# Side-chain swaps in a minibinder against a luciferase-like protein

The target is a luciferase-like domain-containing protein from Ktedonobacterales.

Target sequence: MTRIQLGLALPNGPRDEMSRETFLELLKKNLDVVVGTFDSIWFIDHVQFKGSPLLEGWTALAYMAALYPSFDFGHVVLCQSFRNPALLAKMAATAQFMSGGRFVLGIGAGWHEEEYQAYGYDFPGAGTRVEELDETLKIVKALWTEPQATFKGKHYQVVDAYCEPKPEPVPPIMVGGSQPRMLRLTARHADWWNVSQVGIDRYREQVKASEEACAVVGRDPATLRRTWFGGCYCVPEGTNPADIDMKLVRSPNPFVGTPTQIIEQMKPFIDLGVDYFMLKPESFPDTTSLRLLVEEVFPKLNA

Starting binder: DDDDDDDDDDFEMIQAIEQEAAEIKELAEEIKDKMDDGDDDDDDDDDEIAKLMEMLISLIKEFIKVIPFFIKRLK

This is the structural model for those sequences.
Amino acid sequence: MTRIQLGLALPNGPRDEMSRETFLELLKKNLDVVVGTFDSIWFIDHVQFKGSPLLEGWTALAYMAALYPSFDFGHVVLCQSFRNPALLAKMAATAQFMSGGRFVLGIGAGWHEEEYQAYGYDFPGAGTRVEELDETLKIVKALWTEPQATFKGKHYQVVDAYCEPKPEPVPPIMVGGSQPRMLRLTARHADWWNVSQVGIDRYREQVKASEEACAVVGRDPATLRRTWFGGCYCVPEGTNPADIDMKLVRSPNPFVGTPTQIIEQMKPFIDLGVDYFMLKPESFPDTTSLRLLVEEVFPKLNA
Amino acid sequence: DDDDDDDDDDFEMIQAIEQEAAEIKELAEEIKDKMDDGDDDDDDDDDEIAKLMEMLISLIKEFIKVIPFFIKRLK
């Protein structure tokens, strides 16, 4: 059985009028807790959630990954629409080169129409966005592996393009999305499949759909890695359920409870093949939850 | 809990709801696209549409379970 890996999903930005200095101090304090136990750090990719502070995901993640070189890093997940596909391939190749192989390309079709409109992006229907992602992944793979790439698609083209230095190793491609068209795209292109904030009952259905999509393209589903992103709030053993501050929990379908309860909530996903959990720390900036994950949950998951 | 509402927390809850709503919309679009797929009268297409509709119902049922969770947090 493969070792269970944990990743830390970084906070979107400062909250509660927090200064830059305080935000960075608290972020580093949380990262220092998980160094040596969590394998990776992750950031989302949005340009706005109305007026809420939100850092731009490439810049923020690259900055933190340089400060914390022990982590792999990626997005959970990039919005395909925000960047020209060839530029995306180049950005990813550069991140992989400069990091010595720590980058993961986490990408999806995008979903948040308001931010597209605010920043002047077209927001076509879901089918078109899936087609655009399919072409983007073909372009990205061609630029990473061929001396010179030409691709002429319905939505995108590159002509006689170079992407040097080549990324080595080629970054894993993680695709986020669970609707049938996305699952077929994932089966065709991805090394990893990421699900976001999903409960176990719906996840069982999604796994069945993923296996069907793999069968359609002739892929062994065991070759597609299953990963889960969502909120987590761990409290000390013995904590009365009535004393758990649920106001801190902002995600649907979070893992919440004592270390024993967190493990029991994770176990059904592990039984369905999830071996990498990217956890959003619901109680940020407090570090108690992360300490319990490091000291009590992680060792038991990997005993 | 009186007048101390935190607008940042409310925005994050709305973002989660919006993401789930987008998934429902995307699945509905896939159903529509499959129904609009030209002159295909293959029985396999009807079976696939029925599967997609069952997935849509399941997704809506899960979304409905999330709403009471967020209502409790507003109090």

All structures and binding effects here are predicted by computation, not measured in a laboratory.

## Candidate 1

For predicted binding, the swaps I14R, E26D and R73L are together beneficial. On the binder's second helix, L73 gives up hydrogen bonds to the target's backbone but removes a positive charge beside target R250, plausibly easing repulsion. On the first helix, D26 keeps the salt bridge to target R129, and R14 grazes target F49. This candidate becomes the reference, the design on which further swaps are made.

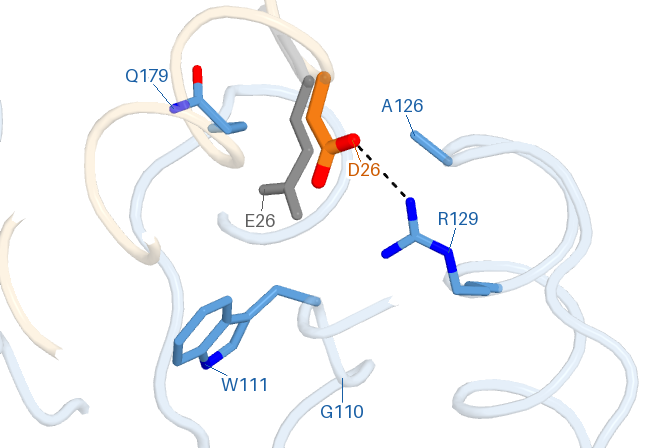
E26D near target A126 and R129, with the old side chain gray, the new one orange and target residues blue. The close-ups each come from a single predicted structure, whose polar contacts are dashed; the discussion ignores those that don't recur across predictions.

## Candidate 2

If you make K25R and L59D, predicted binding stays put. R25 trades a salt bridge with target E113 for a hydrogen bond to the target's W111 backbone and packing against its F123. D59 replaces nonpolar contact with target R202 by a charge pair. These exchanges may be neutral or may cancel, and neither is kept.

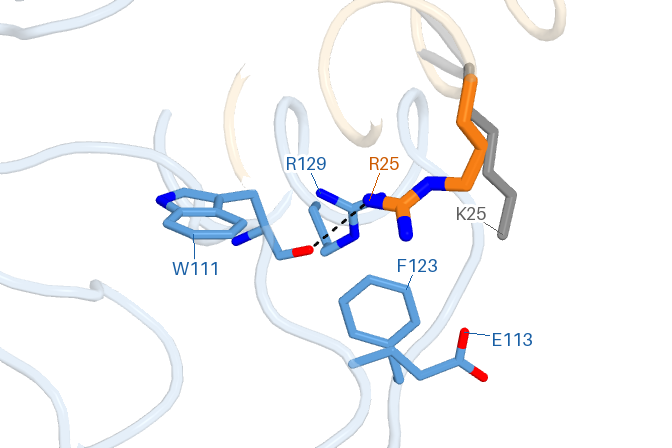
K25R among target W111, E113, F123 and R129.

## Candidate 3

Under Q15N, E18N and E62L, predicted affinity goes down sharply. The model finds no reliable placement for the binder, so only the old contacts offer clues. Q15 and E18 lie against target F49 and W111, which shorter asparagines may struggle to reach, while leucine removes the negative charge of E62 beside target R202. The reference stands.

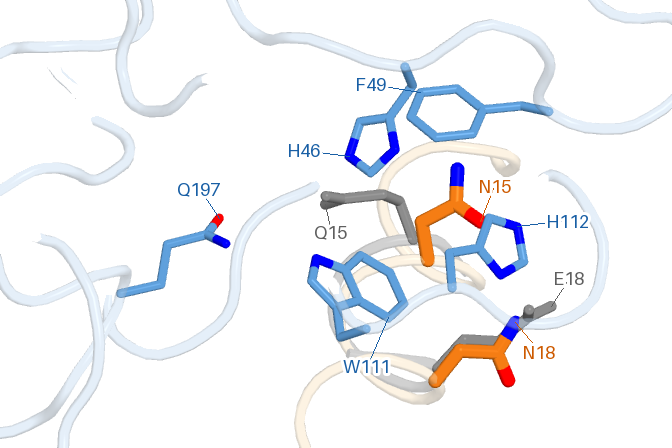
Q15N and E18N near target H46, F49, W111 and H112.

## Candidate 4

With A28K, K65R and K75Q, binding rises, per the model. None of these positions touches the target consistently, before or after, so their contacts do not explain the gain. Elsewhere, binder D7, D8 and E29 pick up contacts with target S52, P53 and A126, respectively. This is the new reference.

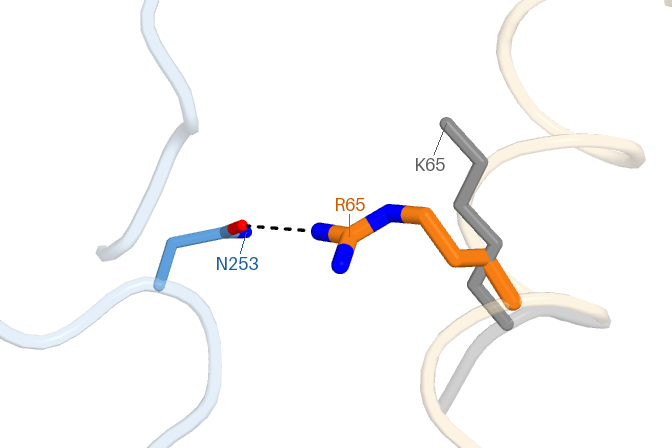
K65R near target N253.

## Candidate 5

For modelled binding, D10Q, Q15T and E23D are harmful as a set. Q10 loses the salt bridge to target R250. The shorter T15 still meets target F49 but loses its W111 packing and H46 hydrogen bond. Either loss could matter, whereas position 23 only brushes target Q179 with either acid. The swaps are dropped.

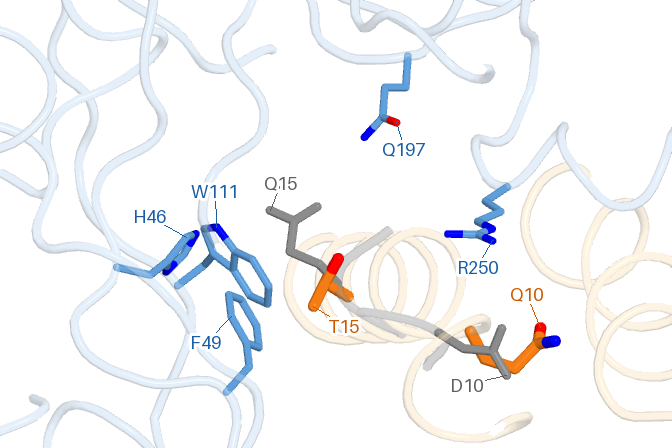
Q15T and D10Q with target H46, F49, W111 and R250.

## Candidate 6

If you make E12L, E23K and L52A, expected binding goes down steeply, and the binder's position becomes uncertain. Leucine cannot reproduce E12's hydrogen bond to target N12 or its salt bridge to target K280. K23 reverses a charge facing an arginine-rich surface, and alanine offers target P180 less to rest against. Any of these may contribute, and none is retained.

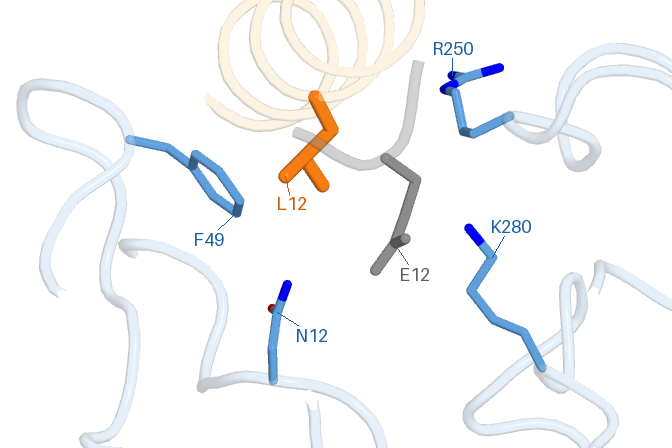
E12L among target N12, F49, R250 and K280.

## Candidate 7

Under F11I, E20L and L27R, computed affinity goes down. The ring of F11 spans target N12, R15, I44, F49, S52 and L54, whereas isoleucine reaches only S52, a plausible cost. L20 makes only glancing contacts, and R27 lies against target Q179 as leucine does. The reference is unchanged.

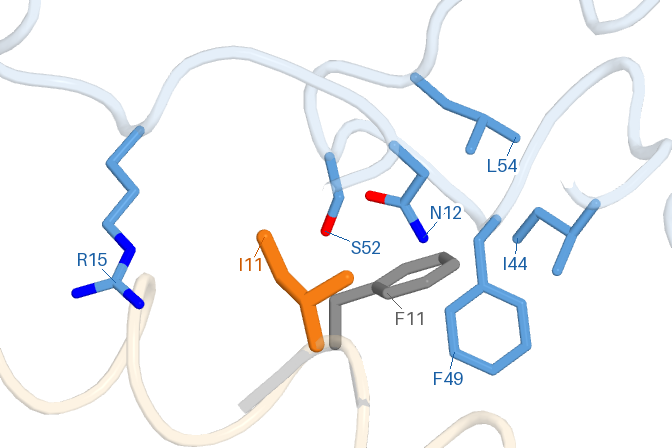
F11I with target N12, R15, I44, F49, S52 and L54.

## Candidate 8

With E18P, E30D and E62K, modelled binding drops heavily, and no dependable arrangement emerges. Proline may distort the first helix where it meets target F49 and W111. Aspartate may be too short to preserve E30's links to target R181 and R184. K62 replaces an acid that hydrogen-bonds to target N253 with a positive charge near target R202. All are discarded.

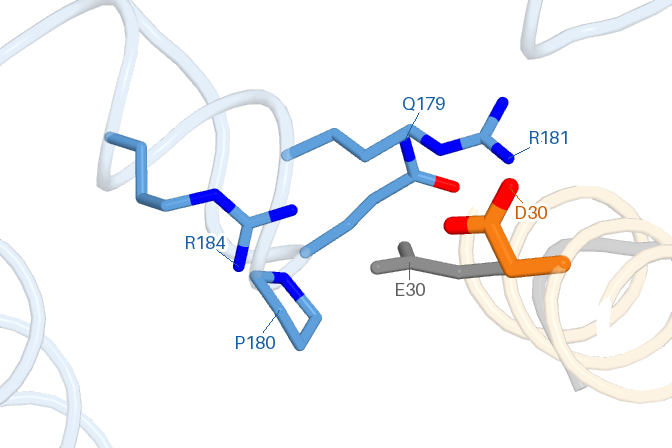
E30D beside target Q179, P180, R181 and R184.

## Candidate 9

For predicted binding, the combination of D2A, D10P and M55R is harmful. R55 stays against target P180 and adds a salt bridge to target E212, but P10 forfeits the one to target R250 and may disturb its helix. Position 2 has no lasting contact. As in candidate 5, losing D10 accompanies a decline, and the reference stays.

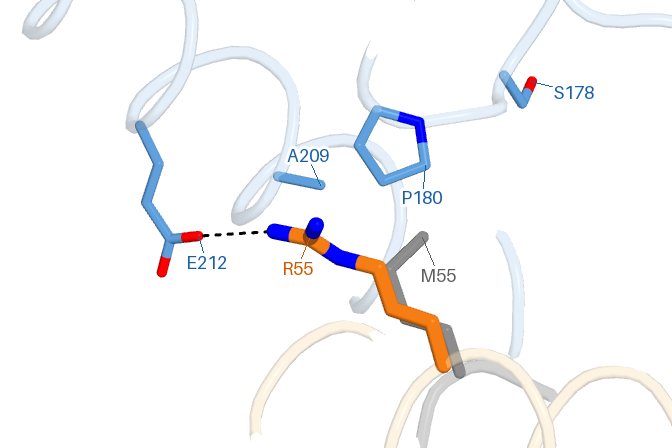
M55R near target P180 and E212.

## Candidate 10

If you make D7H and F70A, computed binding stays put. H7 loses a backbone hydrogen bond to target S52, and A70 abandons the ring's contacts with target R250, S251 and P252. Binder M13 meanwhile engages the same target loop, which may compensate. Neither swap is carried forward.

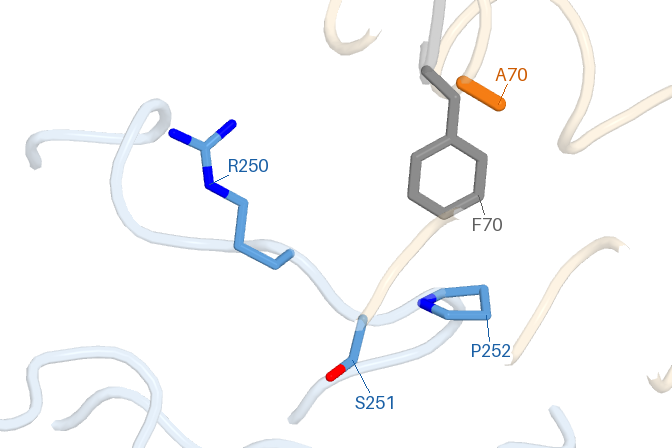
F70A opposite target R250, S251 and P252.

## Candidate 11

Under D8W, E30Q and E62M, expected affinity goes down markedly, leaving no trustworthy model of the complex. Tryptophan adds bulk where D8 fits against target R15, S52 and P53. Q30 keeps glutamate's length but lacks the charge to pair with target R181 and R184, and M62 is ill suited to hydrogen-bond with target N253. The causes cannot be separated, and the reference holds.

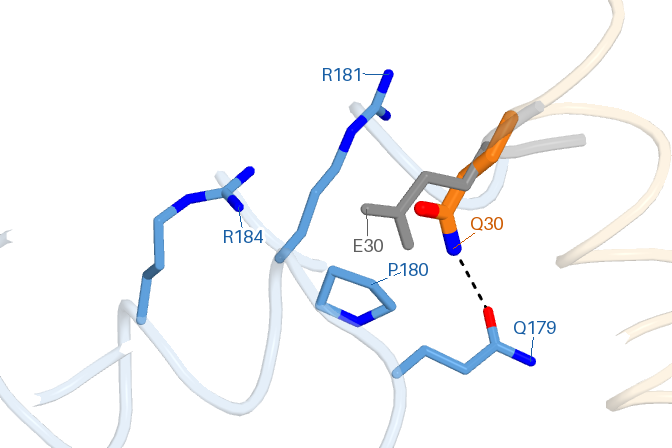
E30Q with target P180, R181 and R184.

## Candidate 12

With D7N, E12F and A16L, binding drops a long way, per the model. F12 lies against target R15 and R250 but surrenders the polar links to target N12 and K280. L16 still meets target P252, though its bulk may shift the helix, and N7 loses hold of target S52. Since position 7 tolerates a similar loss in candidate 10, the other swaps are likelier causes. None is kept.

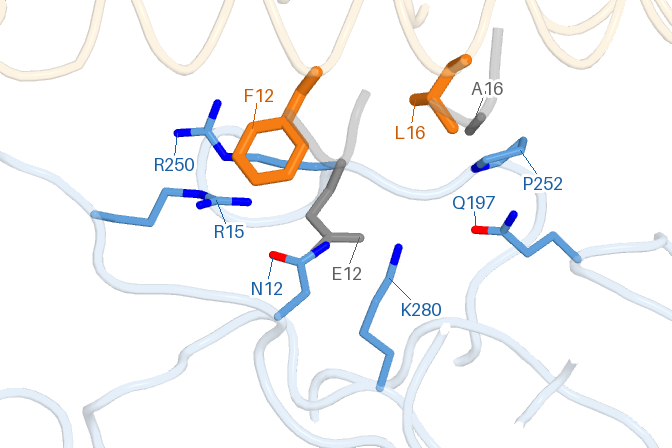
E12F and A16L near target N12, R15, R250, P252 and K280.

## Candidate 13

For modelled binding, K25R with L52M is beneficial. R25 again meets the target's W111 backbone and F123 ring, despite the like charge of its nearby R129. Flexible M52 keeps contact with target P180, and neighboring binder K51 gains a salt bridge to target E212. The contrast with candidate 2 could reflect help from L52M or a hidden cost of L59D. This becomes the reference.

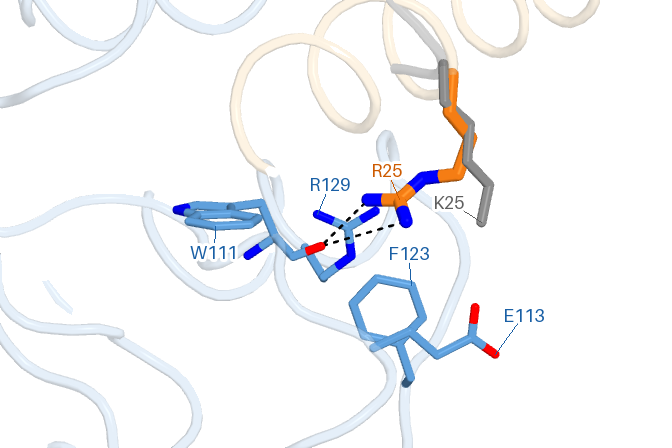
K25R with target W111, E113, F123 and R129.

## Candidate 14

If you make E12D, E30R and E62L, predicted binding goes down severely, with the binder's placement unresolved. D12 keeps its charge but may fall short of target N12 and K280. R30 puts a positive charge where glutamate pairs with target R181, and L62 cannot hydrogen-bond to target N253. The reference remains.

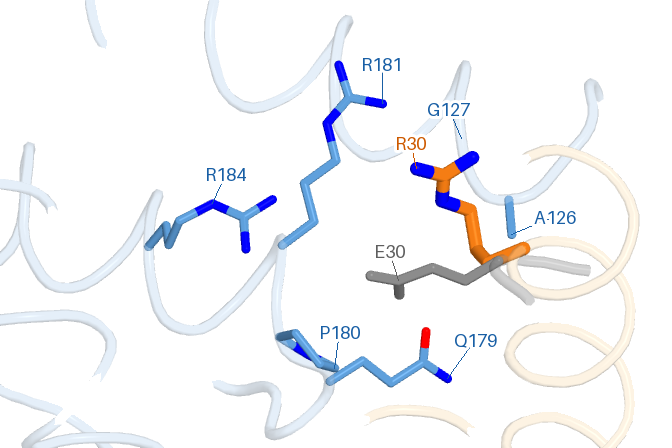
E30R beside target P180, R181 and R184.

## Candidate 15

Under F11L, Q15I and P68Q, computed affinity goes up. I15 loses the hydrogen bond to target H46 but presents a nonpolar surface to target F49 and W111, which may suit their rings. L11 touches less than phenylalanine yet, unlike the earlier isoleucine, retains target F49. Q68 makes no persistent contact, though removing proline may steady the second helix. All three swaps enter the reference.

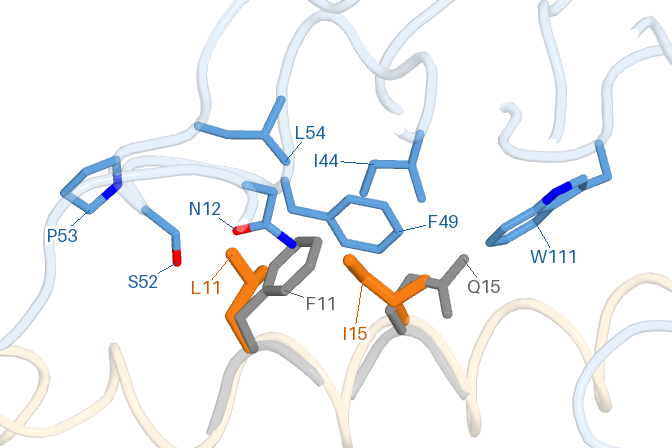
F11L and Q15I with target F49, S52 and W111.

## Candidate 16

With I15L, R25I and E62Y, binding drops sharply, per the model, which cannot place the binder with confidence. Leucine changes the shape presented to target F49 and W111. I25 cannot make arginine's side-chain hydrogen bond to the W111 backbone, and Y62 puts a bulky neutral ring beside target R202. These swaps are set aside.

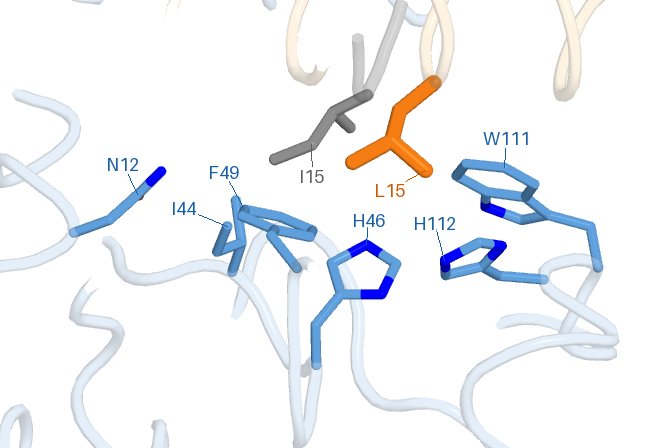
I15L near target H46, F49 and W111.

## The resulting design

Candidate 15 is the best overall, with a confidently modelled interface and far better predicted binding than the start. It carries F11L, I14R, Q15I, K25R, E26D, A28K, L52M, K65R, P68Q, R73L and K75Q.

Final binder: DDDDDDDDDDLEMRIAIEQEAAEIRDLKEEIKDKMDDGDDDDDDDDDEIAKMMEMLISLIKEFIRVIQFFIKLLQ

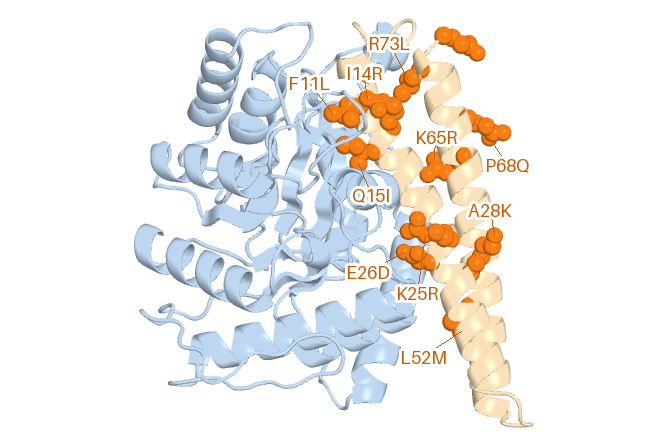
The final complex, with the target pale blue, the binder pale orange and side chains that differ from the start as orange spheres.

## What the target asks of a binder

The predictions favor nonpolar contact with target F49 and W111, here from binder L11 and I15, supported by E18, Q19 and A22, with R25 reaching the W111 backbone. On the second helix, M52 and M55 cover target P180, while V66, F69 and L73 meet the stretch from target M246 to P252. The F70 ring appears dispensable.

They also favor acids facing the target's basic residues: E12 for K280, D26 for R129, E30 for R181 and E62 near R202 and N253. Every candidate that replaces E12, E30 or E62 is predicted to bind far worse. Swaps always come in groups, however, and E30 never changes without E62, so individual contributions remain inferences.

The predictions argue against shortening, neutralizing or reversing those three glutamates, removing D10, placing short polar residues at position 15 or introducing proline into the first helix.